# Antibody variants against pulmonary surfactant-associated protein B

The target is the saposin B-type domain of canine pulmonary surfactant-associated protein B.

Target sequence: QESKCQLCMFVTTQAGNHSEQATPQAIRQACLSSWLDRQKCEQFVEQHMPRLQTLASGGRDAHTTCQALGACRTTF

Starting Fv, with VH and VL each numbered sequentially: VH: EVQLVQSGAEVKKPGESLKISCKGSGYSFPLYYIGWVRQMPGKGLEWMGIIMTLPGLIRYSPSFQGQVTISADKSITTAYLQWSSLKASDTAMYYCARWGVDPSEDSEHWGQGTLVTVSS VL: DIVMTQTPLSSPVTLGQPASISCRSSQSLPDSDGNTLLYWLQQRPGQPPRLLIYEASNRASGVPDRFSGSGAGTDFTLKISRVEAEDVGVYYCMQRSEKSQTFGGGTKVEIK

This is the structural model for those sequences.
């Protein structure tokens, strides 16, 4: 089952790939992917949304963003 | 069931290019890292690099940076390891492995290996 | 780079007796989160590696309880309490820090 780290990395990557700015709509739309459990993804995104958008918009890679959010550990 | 199936053995000459593959099945391919490990004949394991397949986020071991190319195609759930110009010292067994992004969760699986032989 | 040093190079063991493998890292292995990122892999003859122990002391799924890991800082140990014929192979320690990943040189376990 998807971990918080996997969900974070997926949604931040998908939102960043389509624009330099991660809008809340782009982040939420990443949860429509057939690769993810939609309910778990939407719950994760809504639980973290203000901070998630801020970190994802900083131009940093998904791994760094998700470490800063606390969803991923510092290792892979 | 999670499976990683690697392409077949290769016999090549120095200077030739090569691209070997690792096809994943039974899991959400874009959510996991694929790592590559070299094992030269009679020797131990060496870490080469890793890719998170959806964004193409790649990290190479310093020893292999610039020596190989790691890539993936998520539409066919396949990761690749590629040389532009093989050397005899590239003769080895090459393994792919699925690494979990969360080390506290045991999600590691290994391919069967691809033997690459480079000789003149 | 973190150098991983394993001893012994070869460990011949009488069937049913214990085996102990040592791994020493050139630097302490707690990462910035305080986790000990030391892993043990088994490679049976002719097979790909498999994960045995993660984060120094946790057995991976499906690994028999005769395998145990311990250690902290720079000194780590893998123990097999009663060696079975299927345990023949090469064992590697590996560190997976945020900056690098390196293997030890391997320890061959064989039945004498």

All structures and outcomes here are computed predictions, and no binding has been measured.

1. Swap in VH Ser28 to Val, Phe29 to Ile and Tyr32 to Thr, with VL Ser97 to His, and the antibody ends up a weaker binder by prediction. In the parent sequence, VH Ser28 hydrogen-bonds to the backbone of target Trp35 and VH Phe29 packs against that residue, while the other two positions only graze the target. The variant cannot be placed reliably, and no single replacement can be blamed.

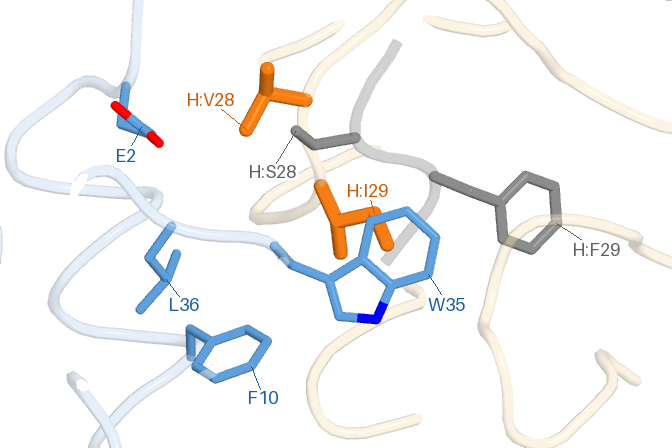
VH Ser28 to Val and Phe29 to Ile are overlaid on the parent pose near target Glu2, Phe10, Trp35 and Leu36, with old side chains gray, new ones orange and target residues blue. In every panel, a dashed line is a polar contact in that particular model; the text follows the consensus of the predictions, so the two can differ.

2. The VH Met52 to Tyr variant is set against the parent sequence, and its predicted binding is superior. Methionine at this CDR-H2 position only brushes target Met9. Tyrosine lies against Met9 and Thr13 on the target helix and hydrogen-bonds to the backbone of Phe10. A rigid ring with a polar tip probably suits this surface by providing both packing and an anchor. This variant becomes the parent sequence.

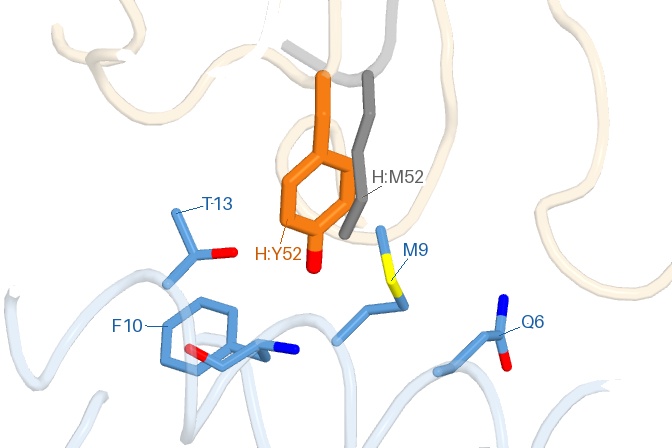
VH Met52 to Tyr is shown with target Gln6, Met9, Phe10 and Thr13.

3. The VH Phe29 to Ile variant's engagement with the target is predicted to fade sharply. The CDR-H1 phenylalanine rests against target Trp35, and no dependable pose emerges without it. A branched aliphatic group may be a poor substitute for a ring against the indole, or may reshape the antibody loop.

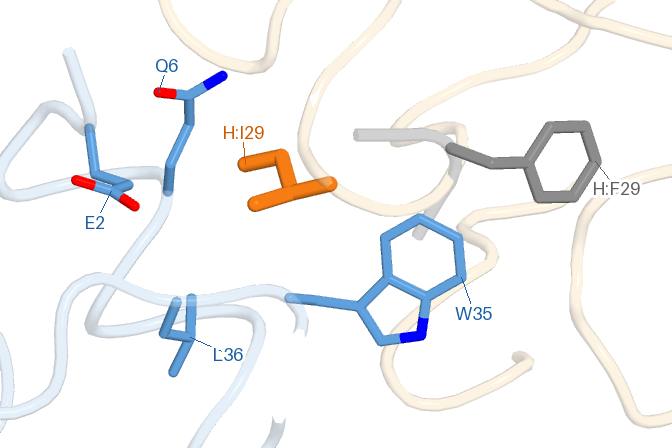
VH Phe29 to Ile is overlaid on the parent pose near target Glu2, Gln6, Trp35 and Leu36.

4. In comparison to the parent sequence, the antibody carrying VH Tyr33 to Asn shows a large loss of predicted affinity. The tyrosine spans target Met9 in the helix and Phe76 at the end of the chain. Asparagine is probably too small to do the same, although the variant's placement is too uncertain to tell.

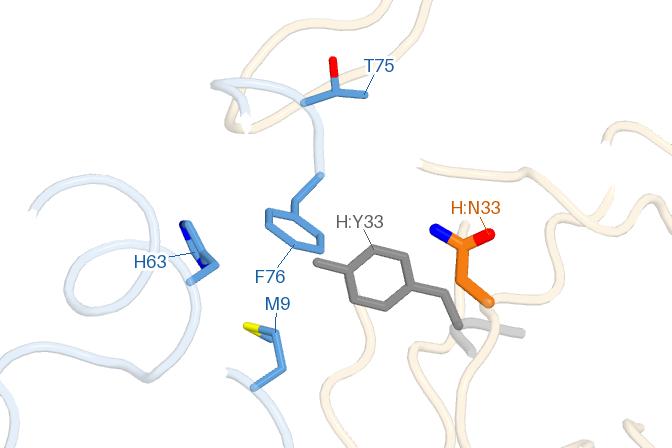
VH Tyr33 to Asn is shown with target Met9, His63, Thr75 and Phe76.

5. Swap in VH Leu54 to His, and the antibody is expected to bind much like the parent sequence. Leucine contacts target Phe10 and Thr13, whereas histidine contacts Phe10 and Gln14 and hydrogen-bonds to the latter. Elsewhere, some packing around target Phe76 passes from VH to VL. These exchanges appear to balance, and leucine is kept.

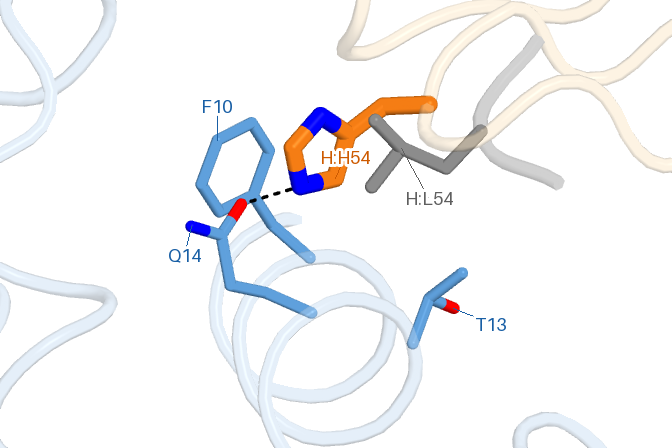
VH Leu54 to His is shown with target Phe10, Thr13 and Gln14.

6. A variant combining VH Ser28 to Thr and Tyr32 to Asn with VL Asn35 to Asp and Arg96 to Tyr is set against the parent sequence, and its computed binding is far inferior. In the parent, VH Tyr32 hydrogen-bonds to target Gln6, and VL Arg96 to the backbone of target Phe76. The other two positions make marginal contact. Losing either bond could matter, but the variant gives no trustworthy pose and the effects cannot be separated.

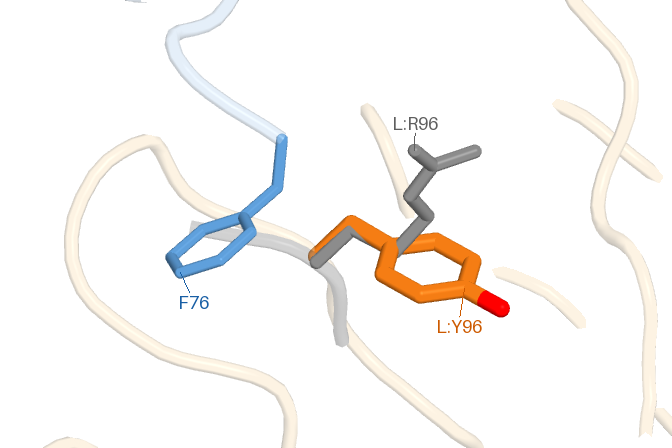
VL Arg96 to Tyr is overlaid on the parent pose beside target Phe76.

7. With VH Ser28 to Ile, Pro55 to Lys and Gly100 to Asn, plus VL Ser32 to Tyr, predicted engagement intensifies greatly. The old residues at most skim the target. VH Ile28 now packs against target Glu2 and Trp35, VH Lys55 lies against target Thr13, and VH Asn100 just reaches target Gln6. VL Tyr32 rests on target Thr74 and hydrogen-bonds through its own backbone to target Arg73. Larger side chains plausibly fill gaps around the site, though the credit belongs to the group. All four enter the parent sequence.

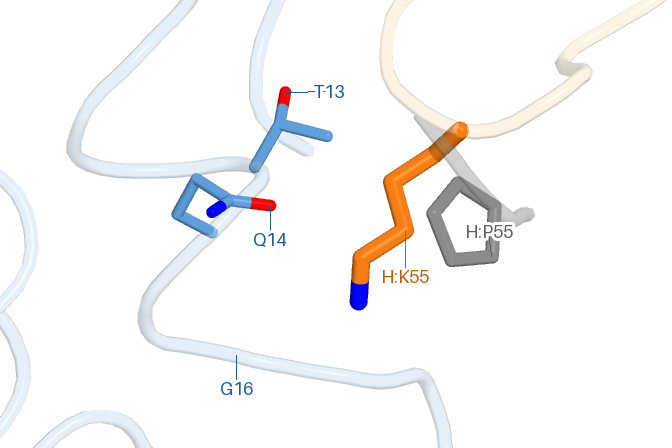
VH Pro55 to Lys is shown with target Thr13, Gln14 and Gly16.

8. Compared with this parent sequence, the antibody carrying VH Tyr52 to Met shows a steep loss of modelled affinity. Methionine still touches target Thr13, but gives up the packing against Met9 and the hydrogen bonds to the backbone of Met9 and Phe10. The reversal supports the view that tyrosine anchors CDR-H2 to the target helix.

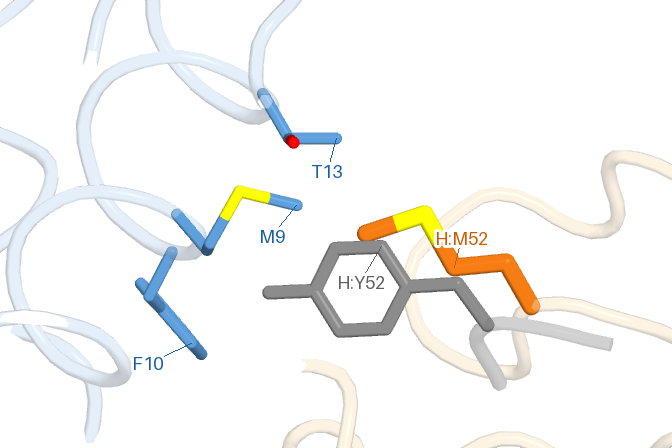
VH Tyr52 to Met is shown with target Met9, Phe10 and Thr13.

9. Swap in VH Asn100 to His, and predicted binding ends up about level with the parent sequence. Histidine at this CDR-H3 position packs against and hydrogen-bonds to target Gln6, which asparagine only grazes. The gain may be offset elsewhere, as VH Phe29 leaves target Trp35 and VH Tyr52 loses its bond to the backbone of target Met9. Asparagine stays.

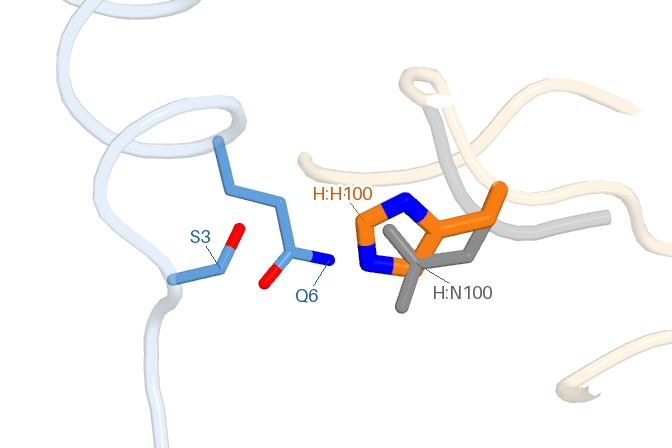
VH Asn100 to His is shown with target Ser3 and Gln6.

10. The variant with VH Phe29 to Ile, Leu57 to Ile and Asp102 to Gly, plus VL Glu55 to Tyr, is set against the parent sequence, and its predicted binding is much poorer. No reliable pose is found. The replacements remove the ring against target Trp35, the aspartate against target Cys5 and the glutamate paired with target Arg73, while VH Leu57 has no stable contact to lose. The VH Phe29 replacement, damaging alone in variant 3, may be enough to explain the result.

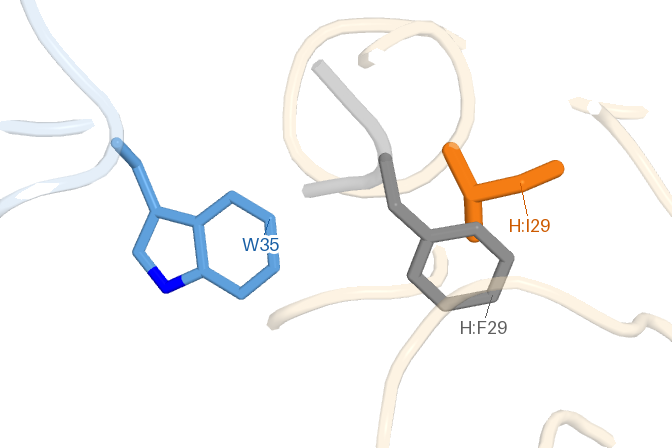
VH Phe29 to Ile is shown with target Trp35.

11. With VH Thr53 to Ser and Asn100 to Ile, plus VL Pro30 to Val and Tyr32 to Ser, modelled engagement fades markedly. The clearest local change is at VL 32, where serine loses the backbone hydrogen bond to target Arg73 and scarcely reaches target Thr74. The other replaced positions have little or no contact before or after. Removing the ring is a plausible but unisolated cause, and a new salt bridge from VH Asp102 to target Arg73 does not compensate.

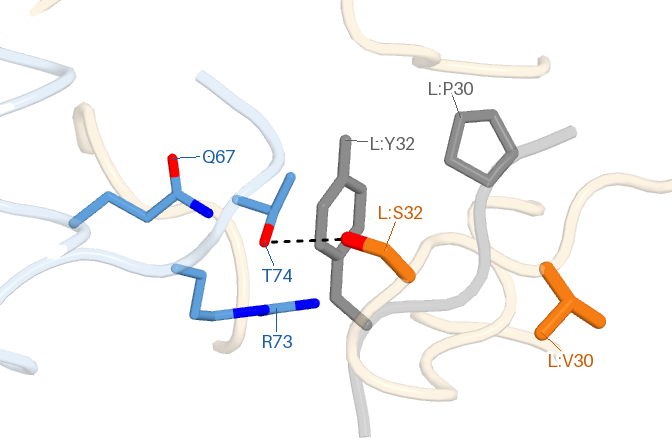
VL Tyr32 to Ser and Pro30 to Val are shown with target Gln67, Arg73 and Thr74.

12. In comparison to the parent sequence, the antibody carrying VH Ser104 to Asp shows a gain in predicted affinity. Both residues only skim target Arg73, so direct contact does not explain it. The carboxylate may attract the arginine from a distance. Target Phe76 also leaves VH Ile50 and settles against VL Tyr32, Leu37 and Glu98. This variant becomes the parent sequence.

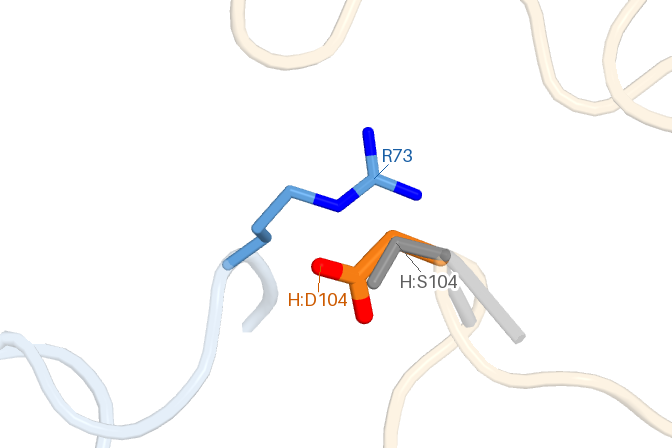
VH Ser104 to Asp is shown with target Arg73.

13. Swap in VH Tyr33 to Phe and Glu105 to Asp, with VL Tyr32 to Ser and Glu98 to Pro, and the antibody is predicted to be a far weaker binder. Lacking the hydroxyl, VH Phe33 loses the hydrogen bond to target His63 and lies against target Met9 and Phe76 instead. Both VL replacements give up packing against target Phe76, while VH 105 makes no steady contact either way. The pose shifts and CDR-H1 loses contacts with target Glu2, Phe10 and Trp35, so the cause may be distributed.

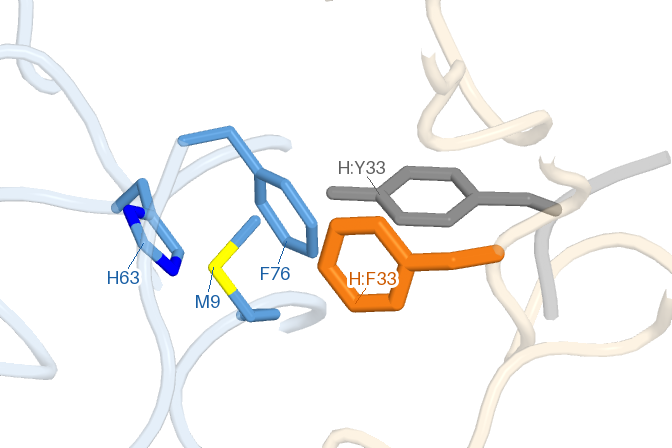
VH Tyr33 to Phe is shown with target Met9, His63 and Phe76.

14. The VH Leu31 to Lys variant is set against the parent sequence, and its computed binding is inferior. Leucine nestles among target Glu2, Gln6 and Phe10. Lysine keeps only Glu2, with which it forms a salt bridge, and neighboring CDR-H1 residues also lose packing. The ion pair apparently fails to repay the loss of a close nonpolar fit.

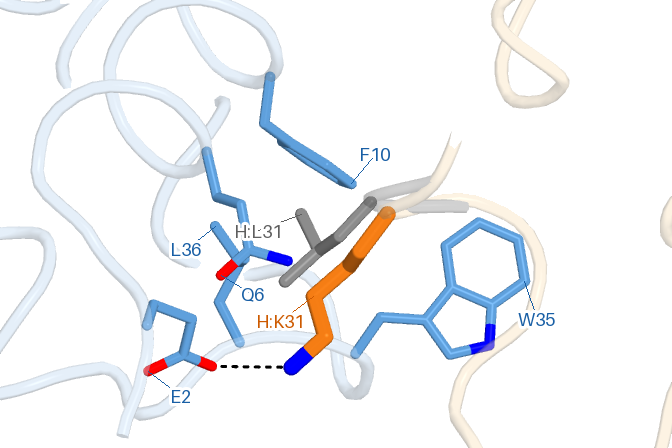
VH Leu31 to Lys is shown with target Glu2, Gln6, Phe10, Trp35 and Leu36.

15. The VH Asn100 to Tyr variant's engagement with the target is expected to fade. In the current parent sequence, asparagine hydrogen-bonds to target Gln6. Tyrosine finds no lasting contact, and VL Tyr32 and Leu37 lose their packing against target Phe76. Since histidine is tolerated here, the likely problem is tyrosine's length and the position of its polar group.

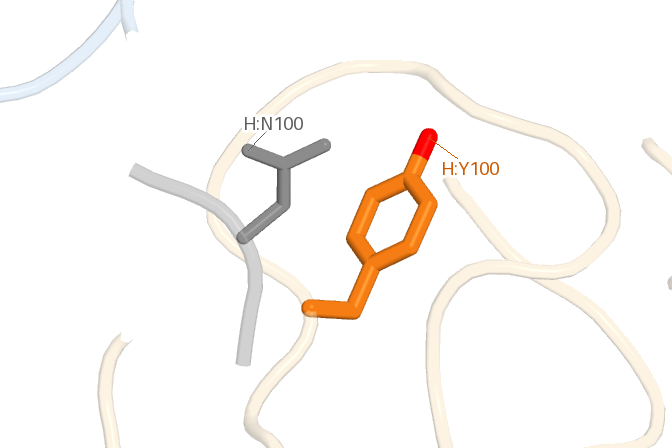
VH Asn100 to Tyr is shown with the parent overlaid on the variant's pose and no target residue near enough to draw.

16. In comparison to the parent sequence, the antibody carrying VH Leu31 to Ile, Asn100 to Pro and Asp104 to Ser, plus VL Ser97 to Thr, shows a large loss of computed affinity. VH Ile31 keeps target Gln6 and Phe10 but not Glu2, and VH Pro100 loses the bond to target Gln6. VH Ser104 packs against target Arg73 but lacks the complementary charge, and VL Thr97 loses a faint contact with target Phe76. Undoing variant 12 probably contributes, and proline may distort CDR-H3.

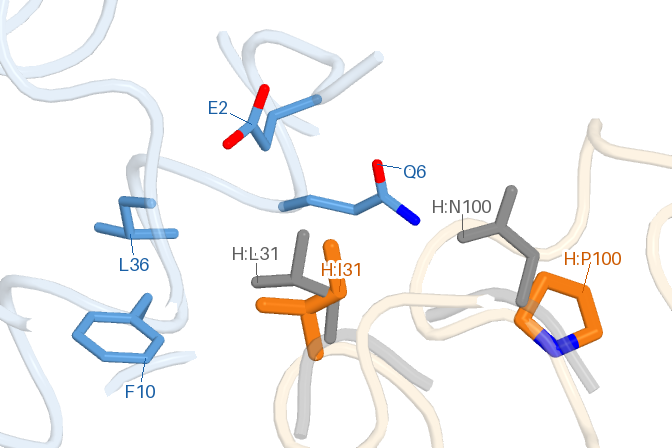
VH Leu31 to Ile and Asn100 to Pro are shown with target Glu2, Gln6, Phe10 and Leu36.

17. Swap in VH Tyr52 to Arg, and the antibody ends up a much weaker binder in the prediction. Arginine merely brushes target Thr13, reproducing neither the tyrosine's packing nor its bond to the backbone of target Phe10. The pose shifts and the CDR-H1 contacts rearrange. A flexible, charged side chain seems ill suited to this uncharged patch of helix.

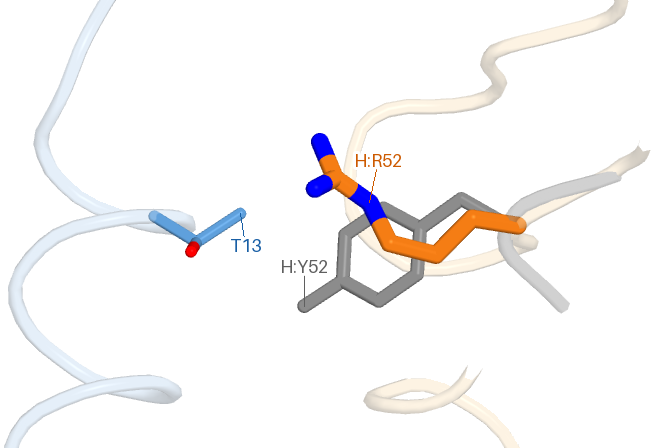
VH Tyr52 to Arg is shown beside target Thr13, with the parent overlaid on the variant's pose.

18. The VH Tyr52 to Trp variant is set against the parent sequence, and its predicted binding is far inferior. It yields no dependable pose, so its contacts are unknown. The indole may be too broad to sit against target Met9 and Thr13, and it has no hydroxyl to offer the helix backbone. Aromatic character alone appears insufficient.

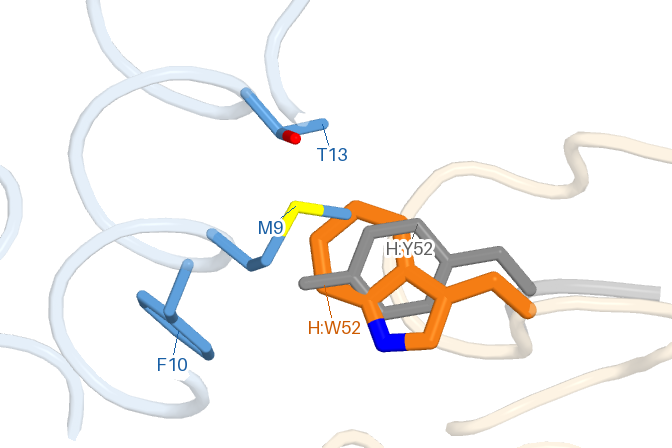
VH Tyr52 to Trp is overlaid on the parent pose near target Met9, Phe10 and Thr13.

The best design overall is variant 12, which carries VH Ser28 to Ile, Met52 to Tyr, Pro55 to Lys, Gly100 to Asn and Ser104 to Asp, with VL Ser32 to Tyr. Its interface is modelled with confidence, and it is predicted to bind far better than the starting Fv.

Final sequence: VH: EVQLVQSGAEVKKPGESLKISCKGSGYIFPLYYIGWVRQMPGKGLEWMGIIYTLKGLIRYSPSFQGQVTISADKSITTAYLQWSSLKASDTAMYYCARWNVDPDEDSEHWGQGTLVTVSS VL: DIVMTQTPLSSPVTLGQPASISCRSSQSLPDYDGNTLLYWLQQRPGQPPRLLIYEASNRASGVPDRFSGSGAGTDFTLKISRVEAEDVGVYYCMQRSEKSQTFGGGTKVEIK

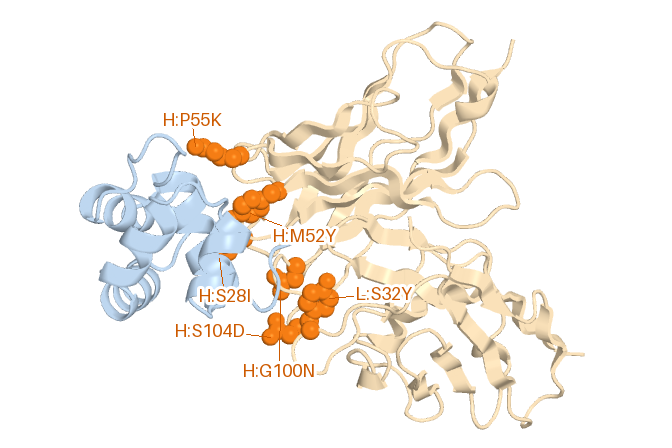
The final complex is shown with the target pale blue, the antibody pale orange and the side chains that differ from the start as orange spheres.

The predictions favor an antibody that covers the target helix from Cys5 to Gln14 while holding target Trp35 and the tail from Arg73 to Phe76. Single replacements give the firmest evidence. They favor tyrosine at VH 52 to pack against the helix and bond to its backbone, phenylalanine at VH 29 against target Trp35, and tyrosine at VH 33, which meets target His63 in the final model. They also favor nonpolar leucine at VH 31, asparagine or histidine at VH 100 facing target Gln6, and aspartate at VH 104 near target Arg73. VH 54 accepts leucine or histidine.

Grouped replacements suggest, less certainly, the value of isoleucine at VH 28, lysine at VH 55 and tyrosine at VL 32, and of acidic partners for target Arg73 at VH 102 and VL 55. The predictions disfavor removing the interface's aromatic rings, putting methionine, arginine or tryptophan at VH 52, placing tyrosine at VH 100, and trading the packing of VH Leu31 for a salt bridge.